The target is a YdhG-like domain-containing protein from Bifidobacterium, and the sequence shown may be only one domain of it. The binder is a nanobody, and residues in both chains are numbered sequentially along the sequences shown.

Target sequence: MGGEPWGSGEDDAAGWRFAVSDTVRLREQCGRAKPERIPIGLEQHMAKFANVEEYLDSIADGRHRAEFKELLDWVHATWPQLVCEVKWNQPMFMDHGTFIIGFTALTNHVTVGSEPRAFEHAMPLIEQQHLKRGKKTFQIPYGRSDAWKVLEQIIEFTIADKRDVQTFWDQRRPEC

Starting nanobody sequence: EVQLVESGGGLVQAGGSLRLSCVASGIIPSDSALAWYRQPPGNERDWVATIKLDLTGYADSVKGRFTVSRDNAKNTLYLQMNSLEPEDTATYYCWDIKTKIWGQGTLVTVSS

The two are predicted to dock like this:
């Protein structure tokens, strides 16, 4: 699902609101796609962070900042082709310019954003790991790096699933 | 059981070069991600570089100065470090994602 594909209404931070408030046009196999576009009134939100280092520096709790950095480092180490940039005030990983996975560091957890296909694929493991979730996001509390296995499933699936996608968001229609 | 042993650390002047090696004592799949991390004194462990098949990745702080490579016949991972700076001072570790094994570390000290 394109536009802002995750977490509408379920994200806790103001920074994620713009990542999840947009809509995308979608055609479903068995029904009409929801009409979707980026609202014209959301074209301007001031970027808070120029890069990932500034984002990390904004995390007040030093232990949480270190764990969040460890998470980003782990993604880089595991999938060296991924590029991380701050987009809509949150770290997002991309492969050949297409979105793979995004992270927001909140007070007590990391919120993970993914697109609908990847989120649906990982849902059984998200539930098995007892992680809180919204419509398109889920939360990993600090201290739960054992749950990073969910991230492996999402990232591996998404890299393969979007191998030929050239747009930032997945704008492909569901199979109909 | 796989064991990873790092070597090649030492004292070097700023601007110098070192080559680190990480030898595995068991079979590491060729498609496994093999990474270098480093831990500066009193700090957390930071990712440095990864090699997976023909793909390589580098932390911004070392890009252009460090090169990761592997020799599958020797079961060895390398890190060539050029233009070393005092902030590169750290204990360097190798890591294999599939086996989740860390090496023991090798200390690099870069003096000004």
């Amino acid at each position: 699902m394109g536009g802002e594909p995750w977490g509408s209404g379920e994200d806790d931070a103001a920074g994620w609101r713009f990542a999840v408030s947009d809509t995308v046009r979608l055609r479903e196999q068995c029904g009409r796609a929801k009409p979707e576009r980026i609202p014209i009134g959301l074209e301007q939100h001031m970027a808070k962070f120029a890069n990932v280092e500034e984002y990390l520096d904004s995390i007040a709790d030093g232990r949480h900042r270190a764990e969040f950095k460890e998470l980003l480092d782990w993604v880089h180490a595991t999938w060296p082709q991924l590029v991380c940039e701050v987009k809509w005030n949150q770290p997002m990983f991309m492969d050949h310019g297409t979105f793979i996975i995004g992270f927001t560091a909140l007070t007590n957890h990391v919120t993970v954003g993914s697109e609908p296909r990847a989120f649906e694929h990982a849902m059984p493991l998200i539930e098995q790991q007892h992680l809180k979730r919204g419509k398109k996001t889920f939360q990993i509390p600090y201290g739960r790096s054992d749950a990073w296995k969910v991230l492996e499933q999402i990232i591996e699936f998404t890299i393969a699933d979007k191998r030929d996608v050239q747009t930032f968001w997945d704008q492909r229609r569901p199979e109909c | 059981e796989v064991q990873l042993v790092e070597s090649g650390g030492g004292l070097v002047q700023a601007g110098g070069s070192l080559r680190l090696s990480c030898v595995a004592s068991g079979i590491i799949p060729s498609d496994s991600a093999l990474a270098w991390y480093r831990q500066p004194p009193g700090n957390e462990r930071d990712w440095v570089a990864t090699i997976k098949l023909d793909l390589t990745g580098y932390a911004d702080s070392v890009k252009g100065r460090f090169t990761v490579s592997r020799d599958n016949a020797k079961n060895t991972l390398y890190l060539q470090m050029n233009s070393l700076e005092p902030e590169d001072t750290a204990t360097y570790y190798c890591w294999d994602i599939k086996t989740k094994i860390w090496g023991q570390g090798t200390l690099v000290t870069v003096s000004s």

The structures and the binding outcomes below are all computed from predicted interfaces; nothing here has been measured.

## Lys52 and Gly57

What happens when two positions in the binder's CDR2 loop change together, with arginine in place of Lys52 and leucine in place of Gly57? The modelled interaction gets much weaker, so the starting design remains the best design so far.

Before the change, Lys52 lies against the target's Pro80, and Gly57 comes only lightly into contact with the same proline. Afterwards the prediction no longer settles on a reliable way for the two proteins to meet, so neither new side chain can be assigned a contact. Arginine keeps the positive charge of lysine, while leucine puts a bulky side chain where glycine has none. That added bulk may be the harder change to absorb, but the two mutations arrive together and this variant cannot separate them.

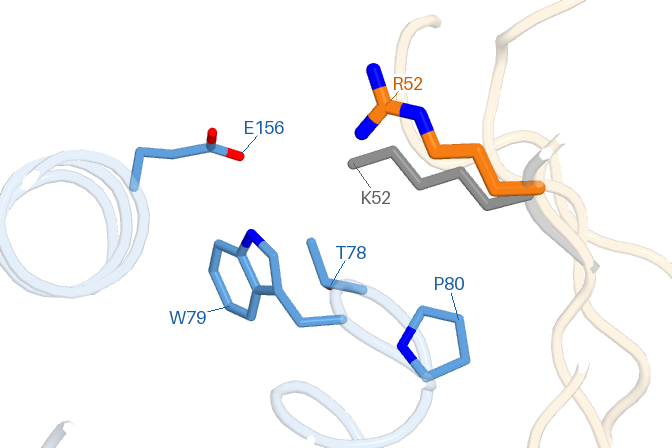
Arginine in place of Lys52, laid onto the earlier design's pose, with the old side chain in gray, the new one in orange and the target's Thr78, Trp79, Pro80 and Glu156 in blue. These views use one predicted model apiece and draw its polar contacts as dashes; the description keeps to bonds found in a majority of the models.

## Pro29 and Leu55

Can a pair of mild changes do something useful: serine in place of Pro29 in CDR1, and isoleucine in place of Leu55 in CDR2? The modelled interaction gets stronger, and this variant becomes the best design so far.

Residue 29 has no steady contact with the target either before or after. Residue 55 does: leucine rests against the target's Gln81, and isoleucine reaches both Pro80 and Gln81. Elsewhere, the binder's Trp95 in CDR3 now lies against the target's Trp74. A nonpolar side chain beside Pro80 is a sensible match and may contribute to the gain. Still, the mutations were made as a pair, so the credit cannot be given to either one.

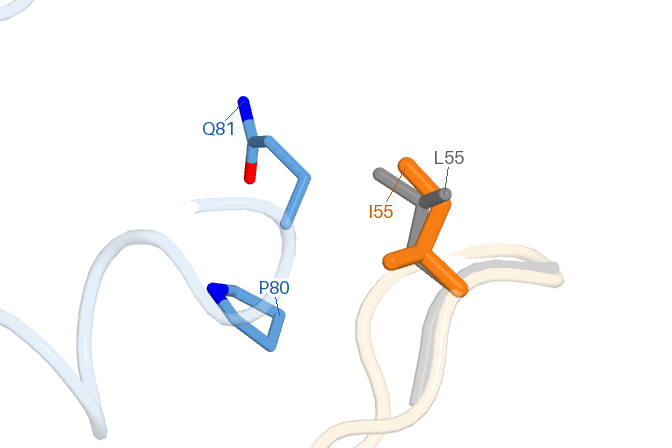
Isoleucine in place of Leu55, with the target's Pro80 and Gln81.

## Lys52 and Ile97

Would the interface accept a large aromatic ring in CDR2 and a small polar group in CDR3, with tryptophan in place of Lys52 and serine in place of Ile97? It does not appear to: the modelled interaction gets much weaker, and the pair is set aside.

In the best design so far, the side chain of Lys52 hydrogen-bonds to the backbone of the target's Thr78 and also touches Pro80. Ile97 lies against Thr78 from the CDR3 side. With both replaced, no dependable arrangement of the complex emerges. Tryptophan lacks lysine's charge and serine lacks isoleucine's nonpolar bulk, so either loss could plausibly matter. Which one matters more remains open.

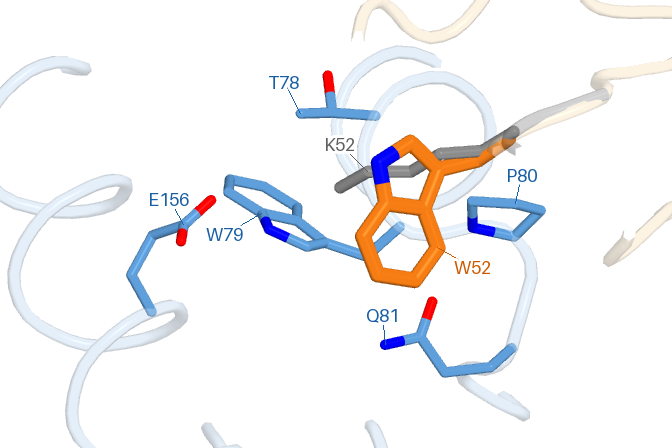
Tryptophan in place of Lys52, laid onto the earlier design's pose, with the target's Thr78, Trp79, Pro80, Gln81 and Glu156.

## Gly57 to serine

Gly57 has no side chain and only brushes the target's Pro80. Does it matter, then, if serine, one of the smallest residues, goes in place of Gly57? In the prediction it matters a great deal: the modelled interaction gets much weaker, and glycine stays.

The light touch on Pro80 is lost along with any confident placement of the binder. This is a single mutation, so the drop belongs to it alone. A plausible reading is that this part of CDR2 has little tolerance for a side chain, even a small one. The lesson is that a residue with hardly any contact of its own can still be important to the interface.

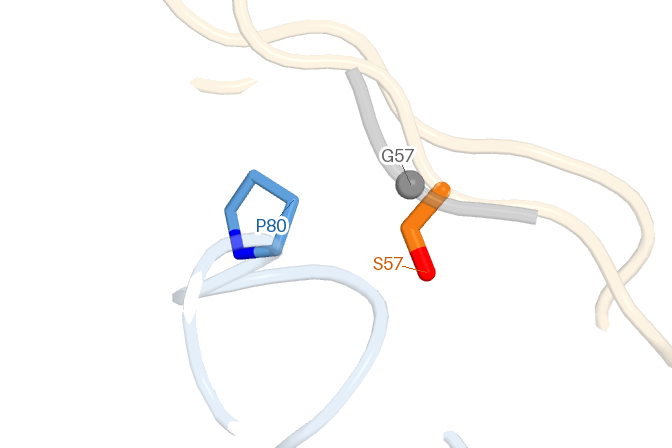
Serine in place of Gly57, with the target's Pro80.

## Gly57 to methionine

If a small polar side chain does not suit position 57, might a long, flexible, nonpolar one find a place beside the proline? With methionine in place of Gly57, the modelled interaction again gets much weaker, and the best design so far is unchanged.

Once more the slight contact with the target's Pro80 gives way to a complex whose arrangement cannot be predicted with confidence. Serine and methionine differ in both size and polarity, yet both fare badly here. That makes it more likely that the trouble lies in having a side chain at all than in its particular chemistry.

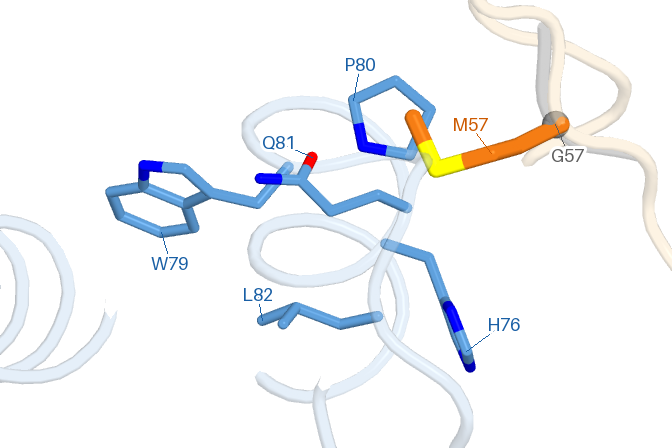
Methionine in place of Gly57, laid onto the earlier design's pose, with the target's His76, Trp79, Pro80, Gln81 and Leu82.

## Ala33 to leucine

Ala33, in CDR1, sits close to the target's Ala77 and Thr78 but makes only faint contact with them. Should a larger nonpolar residue, leucine in place of Ala33, make better use of that spot? The modelled interaction gets weaker, so alanine is kept.

The contacts alone might have suggested otherwise. Leucine does lie more firmly against Thr78, although the light touch on Ala77 is no longer seen. One possible reason for the loss is that the larger side chain crowds its surroundings. A fuller contact at one residue does not guarantee a better interface overall.

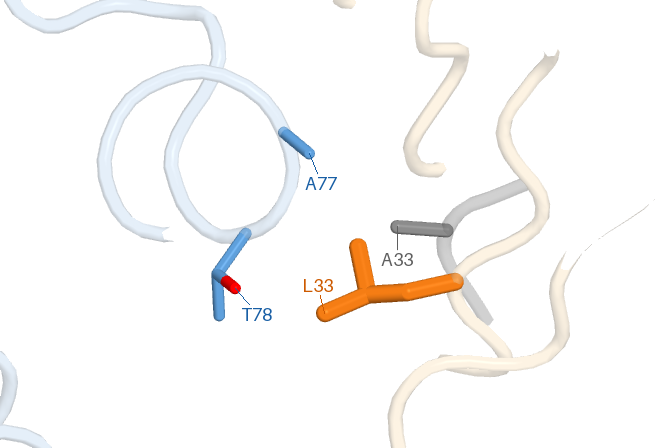
Leucine in place of Ala33, with the target's Ala77 and Thr78.

## Ile55 to alanine

How much does the interface depend on the size of the side chain at position 55? Putting alanine in place of Ile55 keeps it nonpolar but removes most of its bulk, and the modelled interaction gets much weaker. Isoleucine stays in the best design so far.

Isoleucine rests against both Pro80 and Gln81 of the target. Alanine keeps only a faint touch on Pro80 and loses Gln81. The likely reason is simply size: alanine is too short to fill the space that isoleucine occupies. Being nonpolar is not enough at this position.

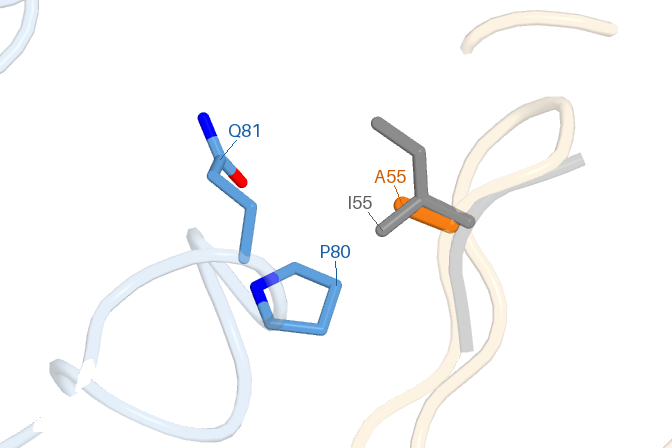
Alanine in place of Ile55, with the target's Pro80 and Gln81.

## Ala33 and Thr50

Can a new charged contact make up for a missing side chain? This variant has arginine in place of Ala33 in CDR1 and glycine in place of Thr50 in CDR2. The modelled interaction gets much weaker, and neither mutation is carried forward.

Arginine does find partners, lying against the target's Thr78 and forming a salt bridge with Glu156. At position 50, though, threonine's side chain had hydrogen-bonded to the backbone of Ala77 and touched both Ala77 and Pro80, whereas glycine keeps only a slight contact with Pro80. Two further contacts disappear: the binder's Trp95 against Trp74, and its Lys100 salt bridge with Glu152. The losses probably outweigh the new salt bridge, but how much each mutation contributes is unknown.

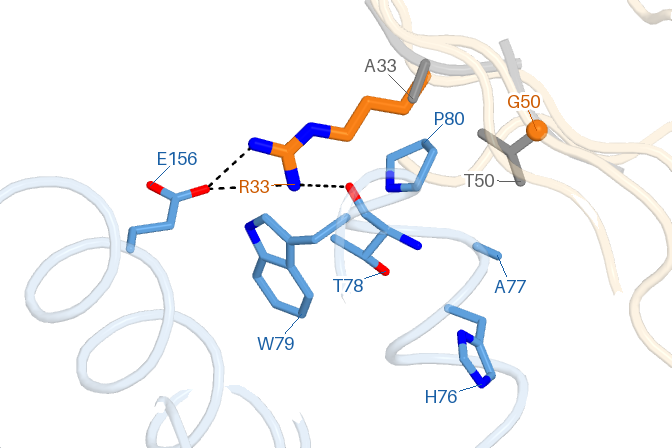
Arginine in place of Ala33 and glycine in place of Thr50, with the target's His76, Ala77, Thr78, Trp79, Pro80 and Glu156.

## Thr50 and Lys100

What if position 50 is filled generously instead, with tryptophan in place of Thr50, while arginine goes in place of Lys100 in CDR3? The modelled interaction gets much weaker, and the best design so far holds.

Thr50 is compact and does two jobs, hydrogen bonding to the backbone of Ala77 and resting against Ala77 and Pro80. Lys100 forms a salt bridge with the target's Glu152. In the variant the binder has no trustworthy placement, so none of these contacts can be confirmed. Arginine preserves lysine's charge, whereas tryptophan is far larger than threonine, which makes crowding at position 50 a reasonable suspicion. It stays a suspicion, because the mutations were not tested apart.

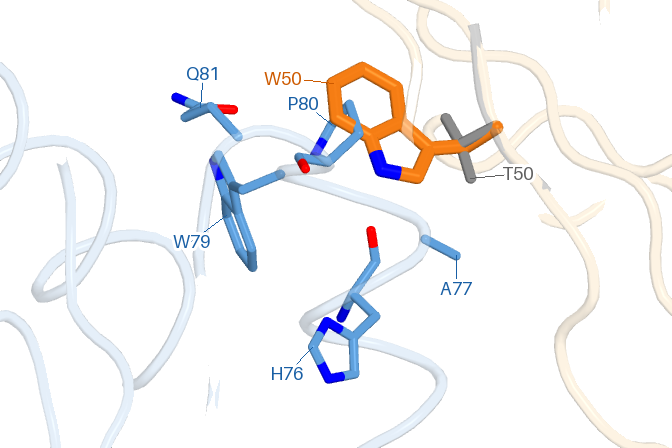
Tryptophan in place of Thr50, laid onto the earlier design's pose, with the target's His76, Ala77, Trp79, Pro80 and Gln81.

## Leu53 to glycine

Leu53 belongs to CDR2 but has no steady contact with the target. Can removing its side chain, by putting glycine in place of Leu53, make any difference? It can: the modelled interaction gets stronger, and glycine is carried forward in the new best design so far.

Glycine has no steady contact with the target either, so the contacts do not explain the improvement. What can be said is that a nonpolar side chain with no partner on the target is not needed here.

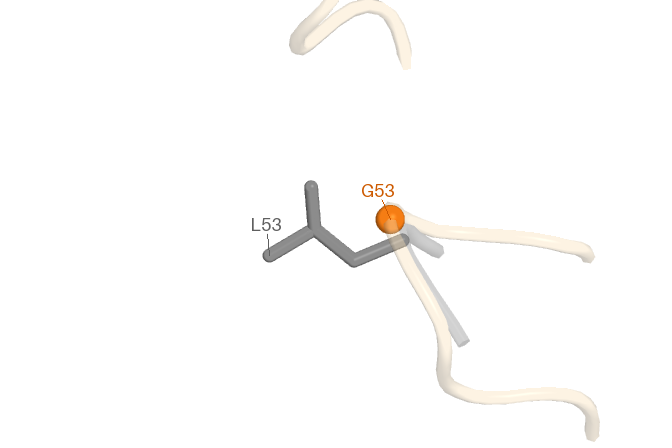
Glycine in place of Leu53, where no target residue is close enough to be drawn.

## Thr50 to aspartate

Aspartate is close to threonine in size but carries a negative charge. Is that exchange, aspartate in place of Thr50, tolerated? The modelled interaction gets much weaker, and threonine remains.

Threonine's hydrogen bond to the backbone of Ala77, and its contacts with Ala77 and Pro80, give way to an uncertain complex. With size roughly preserved, charge is the likelier culprit: a negative group has little to gain beside an alanine and a proline. This mutation stands alone, so it shows directly that position 50 is sensitive.

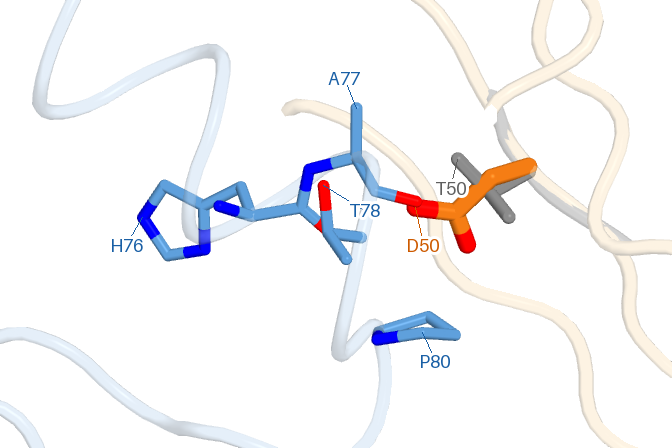
Aspartate in place of Thr50, laid onto the earlier design's pose, with the target's His76, Ala77, Thr78 and Pro80.

## Ile97 to tryptophan

Ile97 in CDR3 lies against the target's Thr78. Would a much larger nonpolar surface, tryptophan in place of Ile97, hold on better? The modelled interaction gets much weaker, and isoleucine stays for now.

The contact with Thr78 can no longer be placed with any assurance, nor can the rest of the interface. Tryptophan's broad, rigid ring system may be too large for the space available. As at position 33, more bulk near Thr78 brings no predicted benefit.

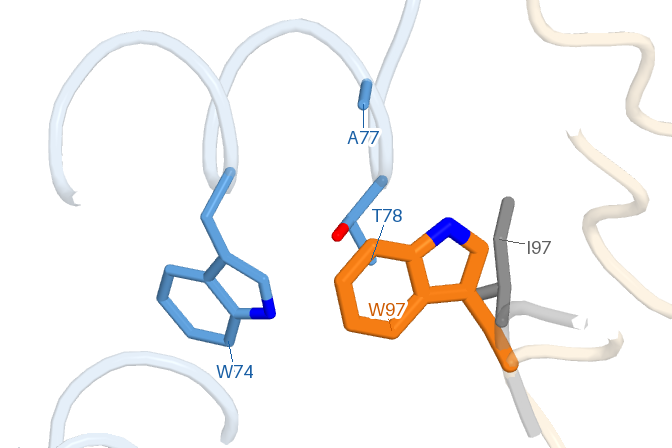
Tryptophan in place of Ile97, with the target's Trp74, Ala77 and Thr78.

## Ile55 to arginine

Position 55 needs more than alanine's size. Could a long, positively charged side chain serve, with arginine in place of Ile55? The modelled interaction gets weaker, though the drop is smaller than with alanine, and isoleucine is retained.

Arginine still lies against the target's Gln81 but no longer against Pro80. It also forms no salt bridge, so its charge appears to go unanswered, which may be why length alone does not rescue it.

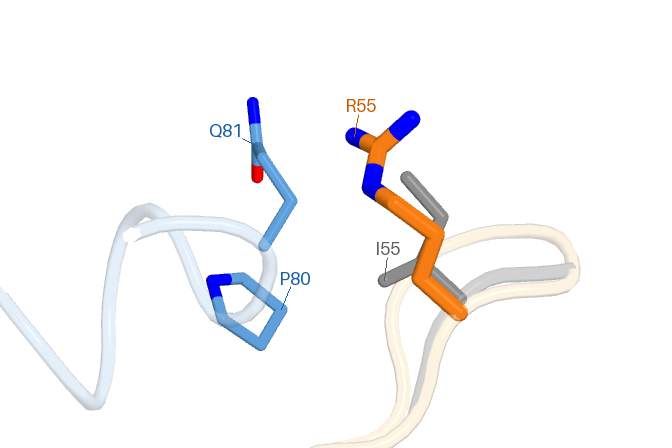
Arginine in place of Ile55, with the target's Pro80 and Gln81.

## Ile55 to tyrosine

Does an aromatic ring with a polar tip suit this spot any better? With tyrosine in place of Ile55, the modelled interaction gets much weaker, and the mutation is dropped.

Tyrosine, like arginine, keeps the contact with Gln81 and loses the one with Pro80. The same listed contacts therefore accompany a larger fall, and they cannot account for the difference. The bulk of a rigid ring is one possible cause.

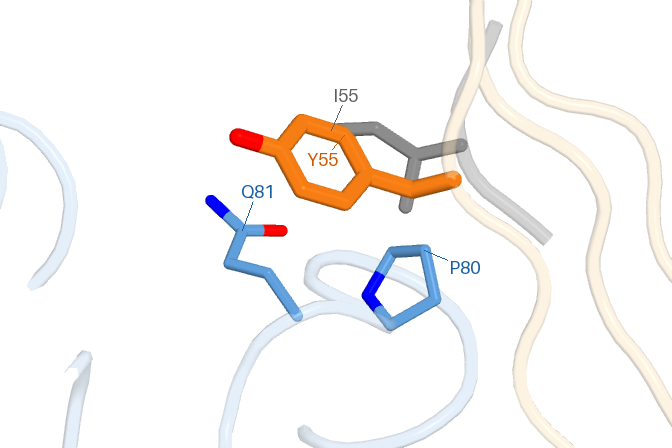
Tyrosine in place of Ile55, with the target's Pro80 and Gln81.

## Ile55 to leucine

Leucine and isoleucine are equal in size and both nonpolar, differing only in where they branch. Does leucine in place of Ile55 change anything? The modelled interaction stays about as strong as before, and with no gain to justify a switch, isoleucine is kept.

Leucine rests against Gln81 without the contact to Pro80, yet the outcome barely moves. Losing that one contact is evidently not decisive when the side chain remains nonpolar and of medium size. The result also urges caution about the earlier pairing with serine at position 29: isoleucine may not have been the source of that gain.

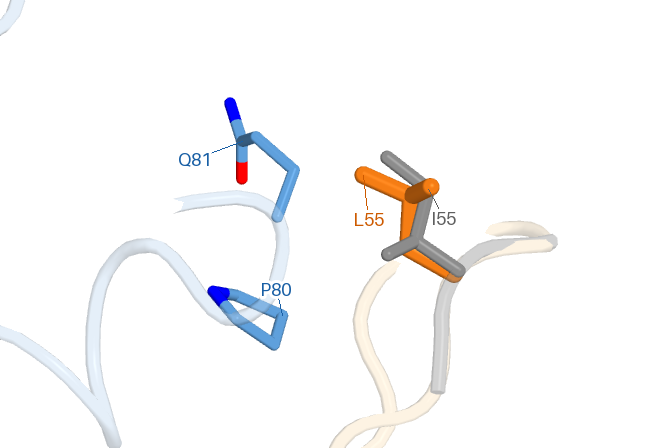
Leucine in place of Ile55, with the target's Pro80 and Gln81.

## Ile97 to arginine

The target's Glu152 carries a negative charge near CDR3. Can arginine in place of Ile97 exploit it? The modelled interaction holds about level, so the best design so far does not change.

Arginine does form a salt bridge with Glu152 while still lying against Thr78. Ala33 now rests against Thr78 as well, but the hydrogen bond from Lys52 to the backbone of Thr78 is lost. The opposite charges suit each other, yet the contacts do not show why the new salt bridge fails to bring an overall gain.

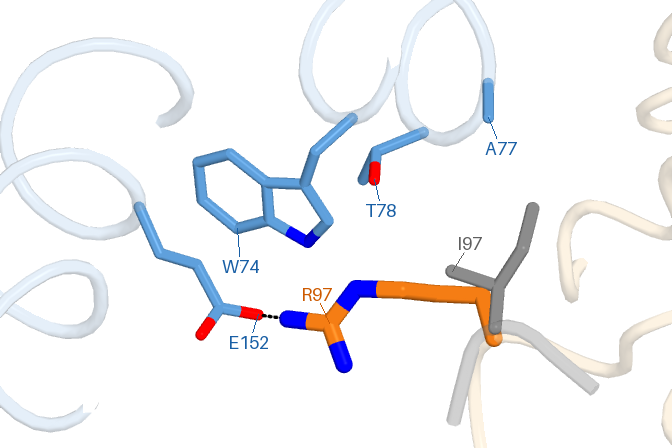
Arginine in place of Ile97, with the target's Trp74, Ala77, Thr78 and Glu152.

## Ile97 to lysine

Does it matter which positive residue faces Glu152? With lysine in place of Ile97, the modelled interaction gets stronger, and this variant becomes the best design so far.

Lysine lies against Thr78 and forms a salt bridge with Glu152. Ala33 again gains its contact with Thr78, and Lys52 again loses its hydrogen bond there. The charge pairing probably helps, but these are the same changes seen with arginine, so they do not explain why lysine comes out ahead.

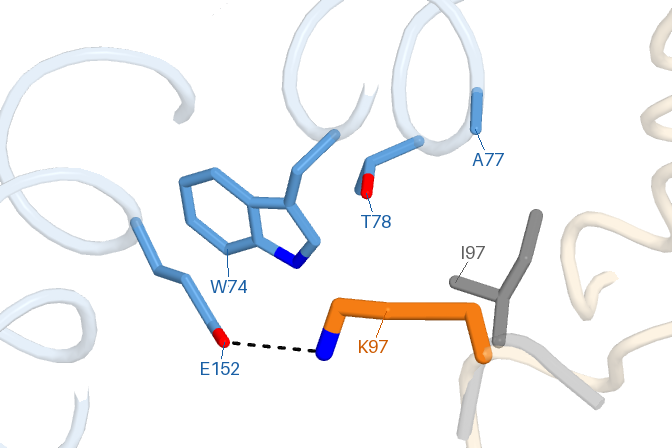
Lysine in place of Ile97, with the target's Trp74, Ala77, Thr78 and Glu152.

This last variant is the best design overall, and its modelled interaction is much stronger than that of the starting nanobody. It carries serine at 29, glycine at 53, isoleucine at 55 and lysine at 97.

Final nanobody sequence: EVQLVESGGGLVQAGGSLRLSCVASGIISSDSALAWYRQPPGNERDWVATIKGDITGYADSVKGRFTVSRDNAKNTLYLQMNSLEPEDTATYYCWDKKTKIWGQGTLVTVSS

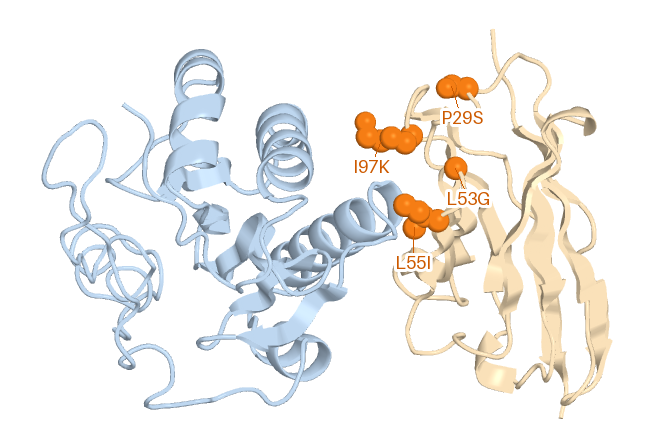
The whole final complex, with the target in pale blue, the binder in pale orange and the side chains that differ from the start shown as orange spheres.

## What this target wants from a binder

The predictions favor a binder that covers the target's helix around Asp73 to Thr78 and the loop that follows, at Pro80 and Gln81.

In CDR2, position 55 favors a medium-sized nonpolar side chain, isoleucine or leucine; alanine, arginine and tyrosine all do worse. Position 50 favors threonine, which is compact and can hydrogen-bond to the backbone of Ala77. Aspartate fails there on its own, while glycine and tryptophan fail only in pairs. Position 57 favors glycine, and side chains there are best avoided. Lysine at 52 is the safe choice, although its replacements were tried only alongside other mutations. Glycine at 53 helps for reasons the contacts do not reveal.

In CDR3, position 97 favors lysine, which can pair with Glu152. Arginine only matches isoleucine, and tryptophan is best avoided. In CDR1, alanine at 33 is favored over leucine.

The framework also takes part: Tyr37 rests against Ala77, Glu44 against Ala66, and Trp47 against Asp73, His76 and Ala77, with a hydrogen bond from its backbone to Asp73. Asp46 forms a salt bridge with Lys69, despite the like charge of Asp73 nearby. None of these four was varied, so keeping them is a cautious default, not a tested rule.